# Fitting a minibinder to a DsrE/DsrF-like protein

This site asks a binder to cover exposed hydrophobic side chains while accommodating the charges and polar groups beside them, which are costly to strip of water. The target is a DsrE/DsrF-like family protein from Halobacteriales, and the binder is a helical miniprotein of 89 residues. All structures and binding outcomes here are computed, with no experiment behind them.

Target sequence: MGLLDSLFKDGGTPTEDGTESDDGTTGGRAPTAEGGTGTKYAILMNAGPDDFAAAGNGFQYAIELDDAGYEVDVFLDGVATKWPAEFADDPGRPFSRNWTLIEQRDLLAGACGYCANAFDSQAACEASGVTLLSDSDEHAPAVAQLADEGYEILTI

Starting binder: GLSPIQRRLMKLAEEAGLSPQSKIYLFYWLMFMRVRSPRDFVEVSWEEVEAFFNYLRKAGGPSEEQIRRIDAMRERVKELYDLIKEALQ

Co-folded model of the target and the binder:
């Protein structure tokens, strides 16, 4: 049973939602306090175009963390190095607005040079202004270096 | 849960006979564009809504029949969009 079946079938019983919160306006609480300052996150994106649901969530996490005041850097690794080409080709994708916000907020730290070359995405990364973080024969980012720099690392 | 506007748009997709994949794209588009109320919906420019339908027409290599269904849904969505926009003027 896939996600689609859940969306269009009422397969779950609502009895497990007996805990009710009539204050439905509190669930979307946007942090406006300084609670996120000083902590930084690396979003290491591996989810590519064939797993758009995971990728969309990863980009959303970056935006949510940035909104909360955390320092956030997004890294494109593996097949996720295809994303610059994908967004350049089709601005109507379900999360194109998220990609635009990531670009506008300067949250995209760069892409693995080895992986961008391996997936024929190097030219598209460069055309989109995405930094290649390594030569075509080296993986990036260096995950241990991110850890040493104090990043909390989220792998998507 | 889906908001009333989200449920209505998903129902339009179901009534139009869109593929399971197109309905998944619509679900995520509604979430990522933050369409949670009728006002939210019309704050998405029609140009952006049109771009989404253009994406559906290409994504996954839809058949000519699927493209006709996507176009039919787009027309229904345009009618709804215009009605909401007028009502909120």
């Amino acid at each position: 049973m896939g996600l689609l079946d859940s969306l269009f079938k009422d397969g779950g019983t609502p009895t497990e939602d007996g805990t009710e919160s009539d204050d439905g306006t509190t669930g979307g609480r946007a942090p406006t306090a300084e609670g996120g300052t000083g902590t930084k996150y690396a979003i290491l994106m591996n989810a590519g175009p064939d797993d758009f649901a995971a990728a969309g969530n990863g980009f959303q996490y970056a935006i949510e963390l940035d909104d909360a005041g955390y320092e956030v850097d997004v890294f494109l690794d593996g097949v996720a190095t295809k994303w610059p080409a994908e967004f350049a080709d089709d601005p109507g994708r379900p999360f194109s607005r998220n990609w635009t916000l990531i670009e506008q907020r300067d949250l995209l730290a760069g892409a693995c040079g080895y992986c961008a070359n391996a997936f024929d995405s190097q030219a598209a990364c460069e055309a989109s202004g995405v930094t290649l973080l390594s030569d075509s024969d080296e993986h990036a980012p260096a995950v241990a270096q991110l850890a040493d720099e104090g990043y909390e690392i989220l792998t998507i | 849960g889906l908001s009333p506007i989200q449920r209505r748009l998903m129902k339009l997709a179901e009534e139009a006979g869109l593929s399971p994949q197109s309905k998944i794209y619509l679900f995520y588009w509604l979430m990522f564009m933050r369409v949670r109320s009728p006002r939210d919906f019309v704050e998405v420019s029609w140009e952006e809504v049109e771009a989404f339908f253009n994406y559906l027409r290409k994504a996954g290599g839809p058949s000519e029949e699927q493209i006709r269904r996507i176009d039919a849904m787009r027309e229904r969505v345009k009618e709804l969009y215009d009605l909401i926009k007028e009502a909120l003027q």

At the start, binder helix 2 lays Ile24, Tyr25, Tyr28, Trp29 and Phe32 across the surface around target Phe52 and Pro94. On binder helix 4, Tyr55 meets the target loop from Asp90 to Pro94, while Glu48 and Lys58 form salt bridges with target Arg97 and Asp90, respectively. Each design is made from, and compared with, the best so far, which I call the baseline.

## 1. Tyr28Phe and Leu88Phe

For Tyr28Phe with Leu88Phe, the model expects binding to hold about steady, so the baseline stays. Without its hydroxyl, the ring at binder position 28 still covers target Phe52 and Ala53. Binder Phe88 reaches target Phe8, Thr13 and Pro14, where leucine has no lasting contact, but the pair brings no net gain.

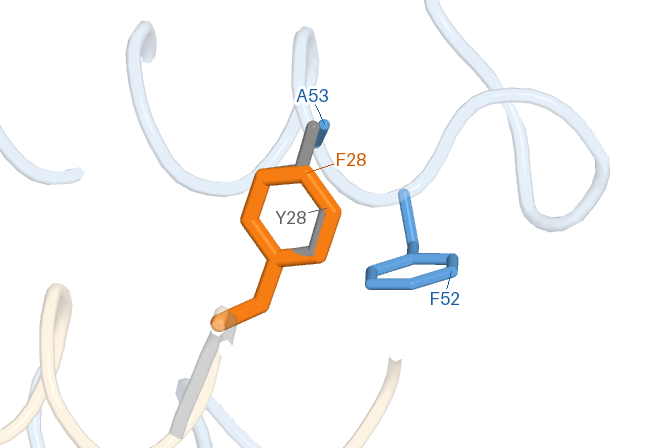
Tyr28Phe beside target Phe52 and Ala53, with the old side chain gray, the new one orange and target residues blue. Each close-up shows one of several predicted models, with close polar atoms joined by dashes; the text counts only contacts that most of the models share.

## 2. Val44Ile and Phe52Leu

Set Val44Ile with Phe52Leu against the baseline, and the predicted advantage goes to the baseline. Binder Val44 and Phe52 only graze target Arg97 and Gly92, respectively, yet the variant cannot be placed with confidence. Such light contacts do not explain the loss.

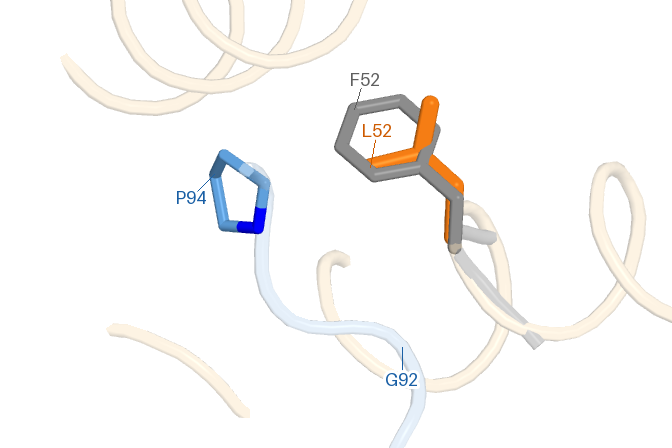
Binder Phe52Leu, overlaid on the baseline pose near target Gly92 and Pro94.

## 3. Phe32Asp and Leu88Phe

Carrying Phe32Asp and Leu88Phe, the binder is greatly improved in predicted binding, and both substitutions enter the baseline. Binder Phe32 lies against target Gly56, Pro94 and Phe95, whereas Asp32 hydrogen-bonds to the backbone of target Phe95, Ser96, Arg97 and Asn98. Here a target loop turns into a helix, and a carboxylate plausibly caps the unpaired amide NH groups of its first turn.

As the pose shifts, binder Arg34 gains a hydrogen bond to target Asn98, Tyr28 reaches target Phe95, and Tyr55 leaves target Gly92. Binder Phe88 meets target Phe8. The tie in design 1, which shares Leu88Phe, hints at the aspartate, although neither substitution is tested alone.

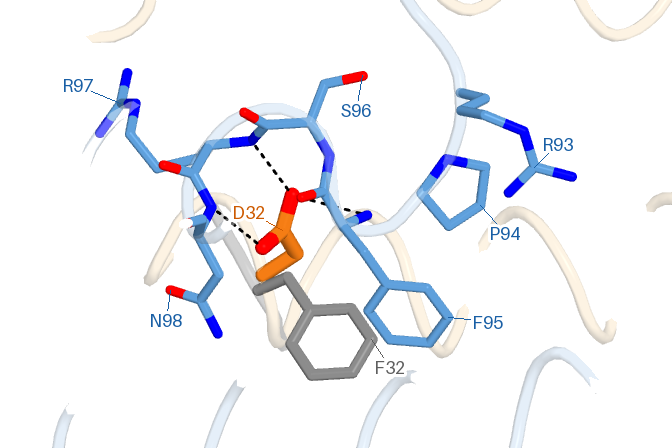
Phe32Asp beside the target stretch from Arg93 to Asn98.

## 4. Phe52Lys and Leu80Met

With Phe52Lys and Leu80Met in place, predicted binding falls sharply, and no reliable pose emerges. In the baseline, binder Phe52 merely brushes target Gly92 and Pro94, as Leu80 does target Leu3 and Leu7. The damage may therefore lie in the binder's own packing.

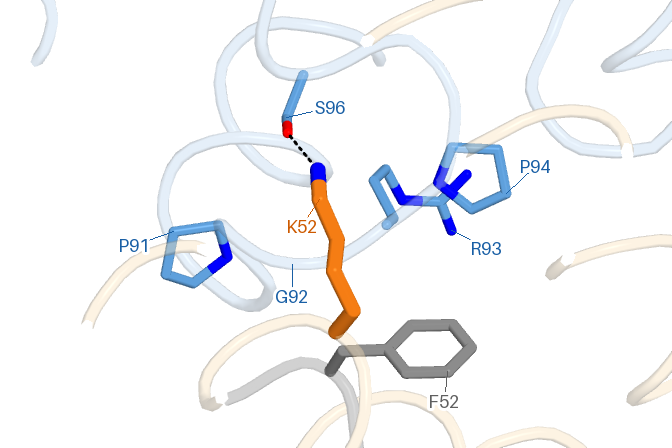
Binder Phe52Lys near target Pro91, Gly92, Arg93 and Pro94.

## 5. Asp32Lys and Ala51His

Per the model, binding after Asp32Lys and Ala51His moves steeply downward, leaving the pose uncertain. Lysine cannot accept hydrogen bonds from the target backbone as Asp32 can, and its positive charge should suit the start of a helix poorly. Histidine may also crowd the spot where binder Ala51 skims target Gly92.

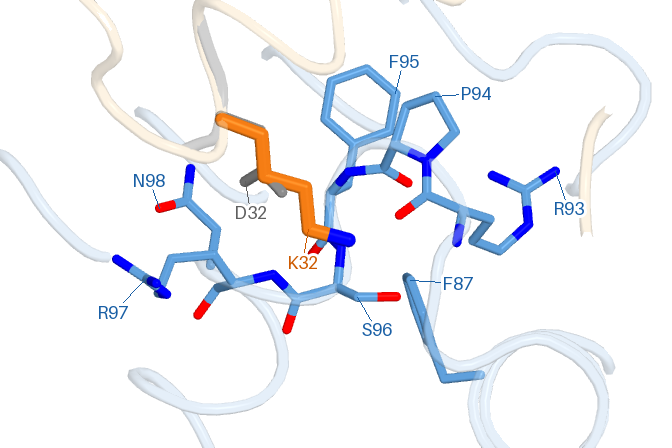
Asp32Lys, overlaid on the baseline pose near target Phe87 and Arg93 through Asn98.

## 6. Tyr55Gly and Leu80Trp

For Tyr55Gly with Leu80Trp, the model expects binding to fall a long way and offers no trustworthy pose. Glycine removes the side chain that covers target Asp90, Arg93 and Pro94 and hydrogen-bonds to that arginine, and it may loosen binder helix 4. The added bulk of binder Trp80 could contribute too.

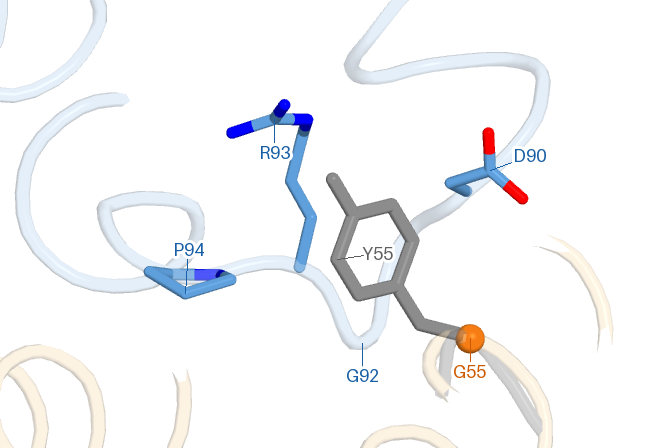
Tyr55Gly, overlaid on the baseline pose beside target Asp90, Gly92, Arg93 and Pro94.

## 7. Trp29Phe and Asp32Glu

Trp29Phe with Asp32Glu versus the baseline gives a large predicted advantage to the baseline. Glutamate bonds to the same target backbone as aspartate, but binder Phe29 loses tryptophan's contact with target Pro94, and binder Arg34 loses its bond to target Asn98. Either the longer acid or the smaller ring could be responsible. Keeping the backbone bonds is evidently not enough.

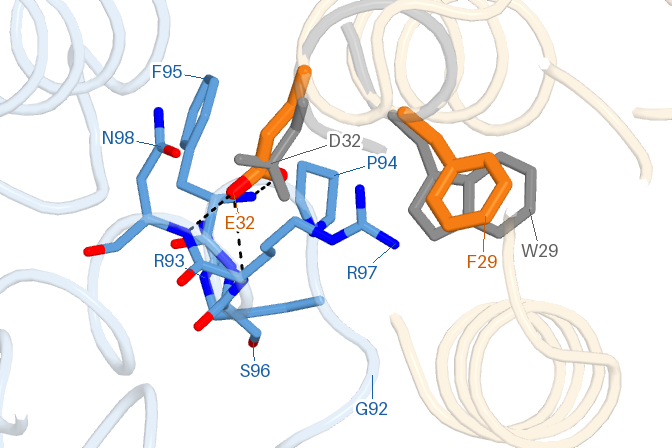
Asp32Glu and Trp29Phe alongside target Gly92 through Asn98.

## 8. Asp32Pro and Tyr55Phe

Carrying Asp32Pro and Tyr55Phe, the binder is severely impaired in predicted binding. Proline touches target Phe95 but makes none of the backbone bonds, and it may distort binder helix 2. Binder Phe55 still covers the target loop, without the hydrogen bond to target Arg93. In the shifted pose, binder Met33 and Arg34 also let go of target Arg97 and Asn98.

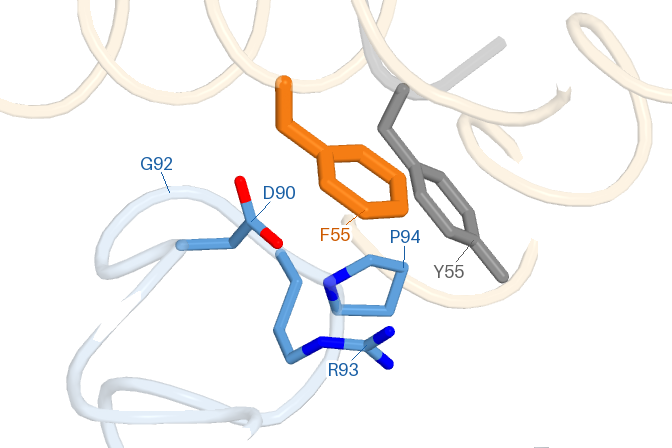
Tyr55Phe beside target Asp90, Gly92, Arg93 and Pro94.

## 9. Pro38Gly and Ala51Gly

With Pro38Gly and Ala51Gly in place, computed binding drops heavily. The pose shifts and binder position 38 loses its contact with target Phe8, while position 51 still grazes target Gly92. That seems a small change for so large a loss, so I suspect the glycines also make their helices too flexible.

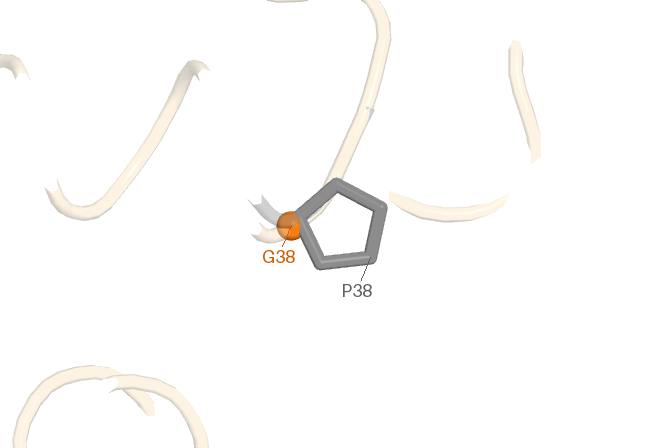
Pro38Gly, with no target residue close enough to be drawn.

## 10. Arg8Asp and Phe88Trp

Per the model, binding after Arg8Asp and Phe88Trp moves little either way, and neither is kept. As the pose shifts, binder position 8 trades packing against target Leu3 and Leu7 for hydrogen bonds to target Ser6. Binder positions 88 and 38 both lose target Phe8. Either the changes offset each other or these contacts are worth little.

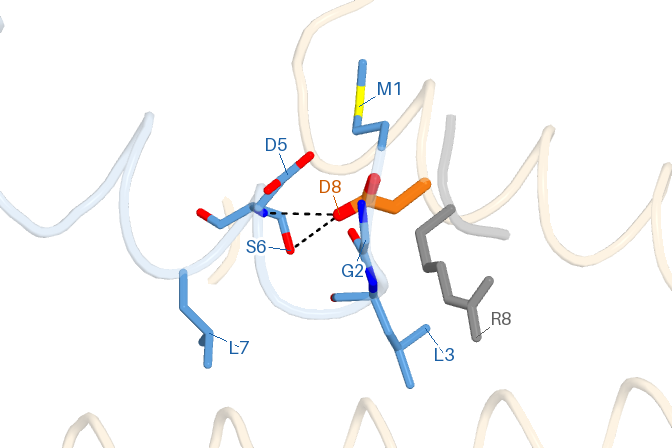
Arg8Asp near the target's N-terminus, including Leu3, Ser6 and Leu7.

## 11. Asp32His and Leu83Gln

For Asp32His with Leu83Gln, the model expects a steep fall in binding. Histidine touches target Phe95 and hydrogen-bonds to target Asn98, but the backbone bonds disappear, as does the link from binder Arg34 to that asparagine. Binder Gln83 keeps leucine's contact with target Leu4. The result fits a need for the carboxylate, although a more polar position 83 may carry its own cost.

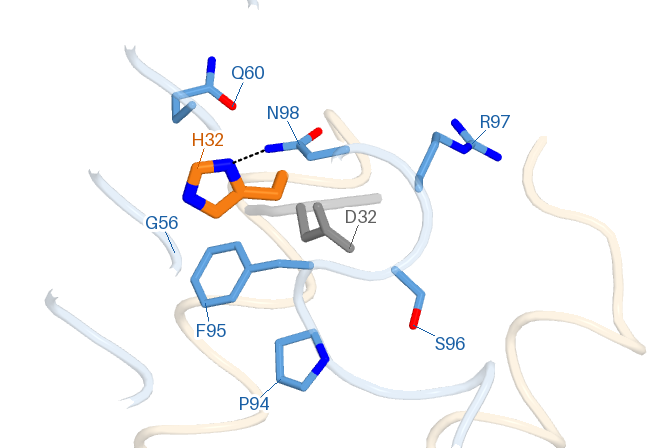
Asp32His among target Gly56, Gln60 and Pro94 through Asn98.

## 12. Pro4Asn and Tyr28Met

Weigh Pro4Asn with Tyr28Met against the baseline, and predicted binding strongly favors the baseline. Binder Asn4 keeps proline's contact with target Leu7 and adds hydrogen bonds to target Ser6 and Asp10. Binder Met28 touches target Phe52, Ala53 and Phe95, just as tyrosine does. The contacts leave the loss unexplained, though a flexible methionine may fit those aromatic neighbors less well than a ring.

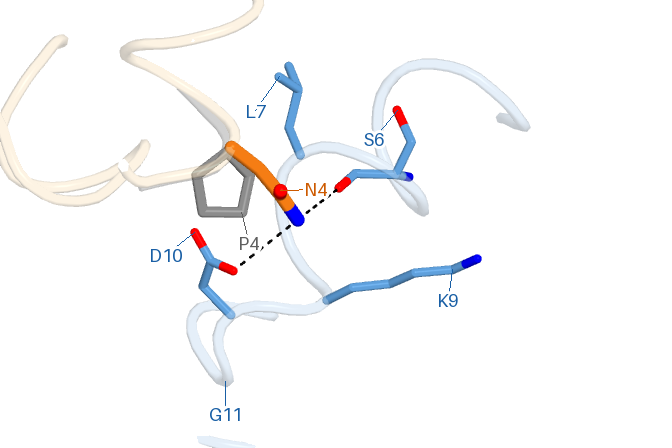
Pro4Asn near target Ser6, Leu7 and Asp10.

## 13. Asp32Ala and Leu80Ile

Carrying Asp32Ala and Leu80Ile, the binder is predicted to bind far more weakly. Alanine still touches target Phe95, but the pose shifts and the backbone bonds are lost, along with the bond from binder Arg34 to target Asn98. Binder Ile80 remains marginal, brushing target Leu7. Since alanine suits a helix well, the missing polar network is a plausible cause, though the substitutions are not separated.

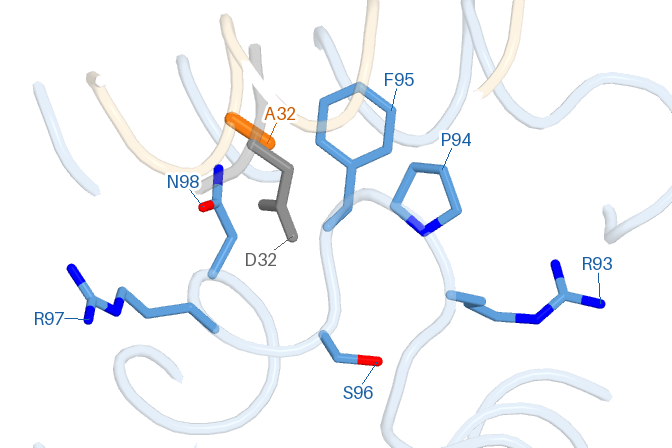
Asp32Ala beside target Arg93 through Asn98.

## 14. Arg8Met and Ile84Met

With Arg8Met and Ile84Met in place, modelled binding stays roughly level, and the baseline stands. Binder Arg8 rests on target Leu3 and Leu7, and Ile84 on the latter, while neither methionine holds a lasting contact. This suggests that these contacts with the target's N-terminal helix are dispensable.

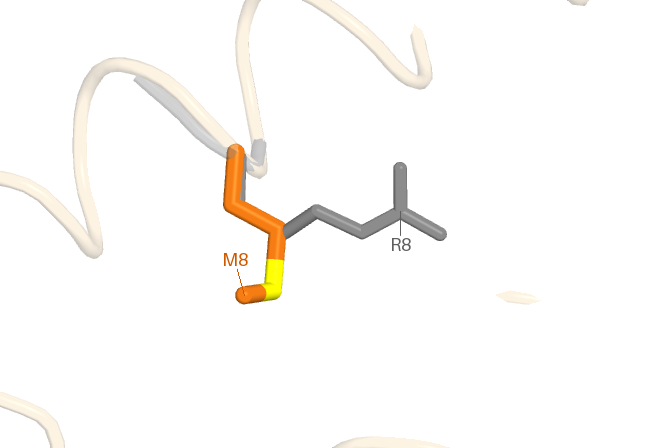
Arg8Met, with no target residue near enough to show.

## 15. Ile24Lys and Glu48Leu

Per the model, binding after Ile24Lys and Glu48Leu moves far downward. Lysine gives up isoleucine's hydrophobic contact with target Phe52, and leucine cannot keep the salt bridge to target Arg97. Binder Arg34 also comes close to that arginine, so charge repulsion may compound the lost packing.

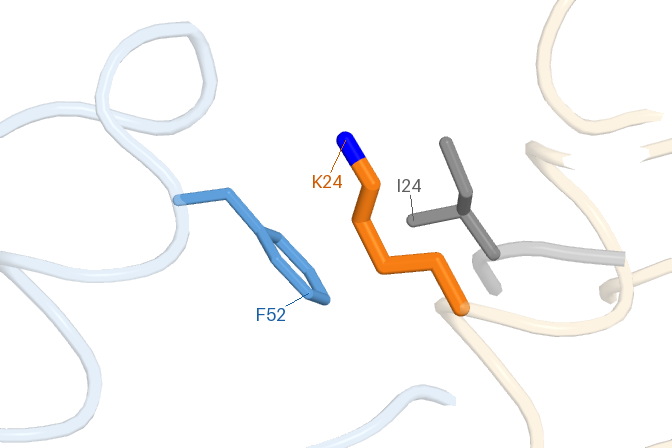
Ile24Lys near target Phe52.

## 16. Tyr28Thr and Phe52Arg

For Tyr28Thr with Phe52Arg, the model expects much weaker binding and finds no convincing pose. Threonine is probably too short to replace tyrosine across target Phe52, Ala53 and Phe95. Arginine puts a charge at binder position 52, where the ring makes little target contact but may support the fold.

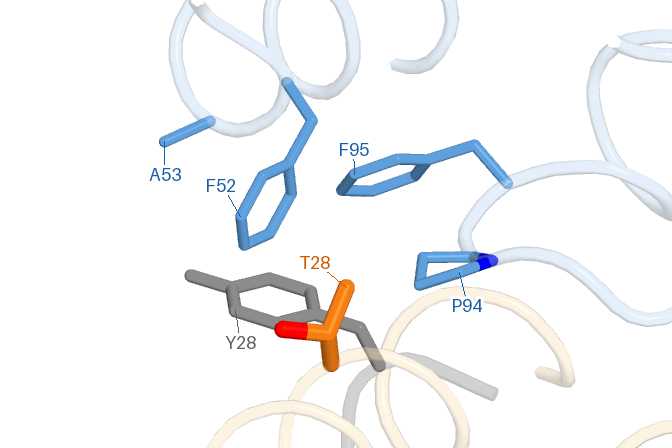
Tyr28Thr among target Phe52, Ala53, Pro94 and Phe95.

## 17. Met33Trp and Ala51Leu

Met33Trp with Ala51Leu versus the baseline gives the predicted advantage to the variant, and both are carried forward. Binder Trp33 lies against target Arg97 as methionine does, possibly adding a cation–π interaction, while Leu51 lightly touches target Pro91 and Gly92.

The pose shifts, and binder Arg34 gains a hydrogen bond to target Gln60 while approaching the like charge of target Arg97. Binder Trp29 leaves target Pro94, and Glu48 loses its salt bridge. The net gain cannot be assigned to either substitution alone.

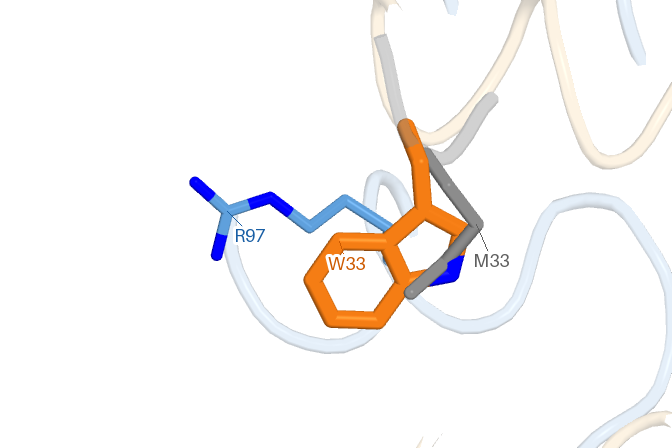
Met33Trp beside target Arg97.

## What this target wants

Design 17 is the best overall, with predicted binding far above the start and a confidently modelled interface. It carries Phe32Asp, Met33Trp, Ala51Leu and Leu88Phe.

Final binder: GLSPIQRRLMKLAEEAGLSPQSKIYLFYWLMDWRVRSPRDFVEVSWEEVELFFNYLRKAGGPSEEQIRRIDAMRERVKELYDLIKEAFQ

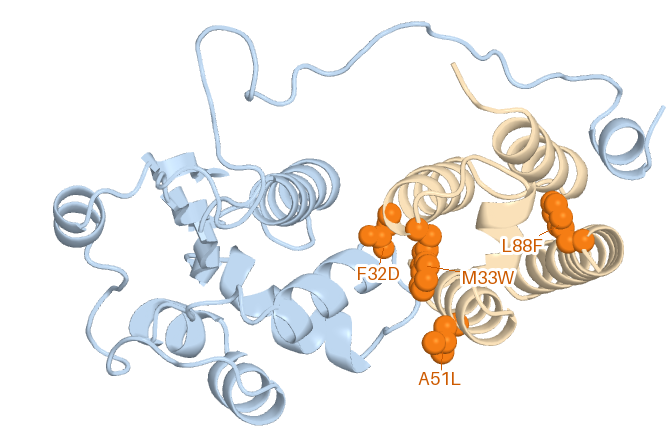
The whole final complex, with the target pale blue, the binder pale orange and the side chains that differ from the start as orange spheres.

Every design changes two residues, so preferences at single positions are inferences. The predictions most consistently favor aspartate at binder position 32, facing the target backbone from Phe95 to Asn98, with binder Arg34 bonding to target Asn98. Designs that replace it with lysine, proline, histidine, alanine or even glutamate all fare far worse.

Around it, they favor hydrophobic and aromatic cover: binder Ile24, Tyr25 and Tyr28 over the patch around target Phe52, and Tyr55 on the loop around target Arg93. Binder Lys58 supplies a positive partner for target Asp90, and Trp33, against target Arg97, is favored together with Leu51. Contacts with the target's N-terminal helix look more negotiable.

The predictions argue against glycine in the binder's helices, a charge at position 24, and removing the ring at position 28 or 55. They also favor keeping binder Phe52, since every design that replaces it loses a reliable pose, even though it hardly meets the target.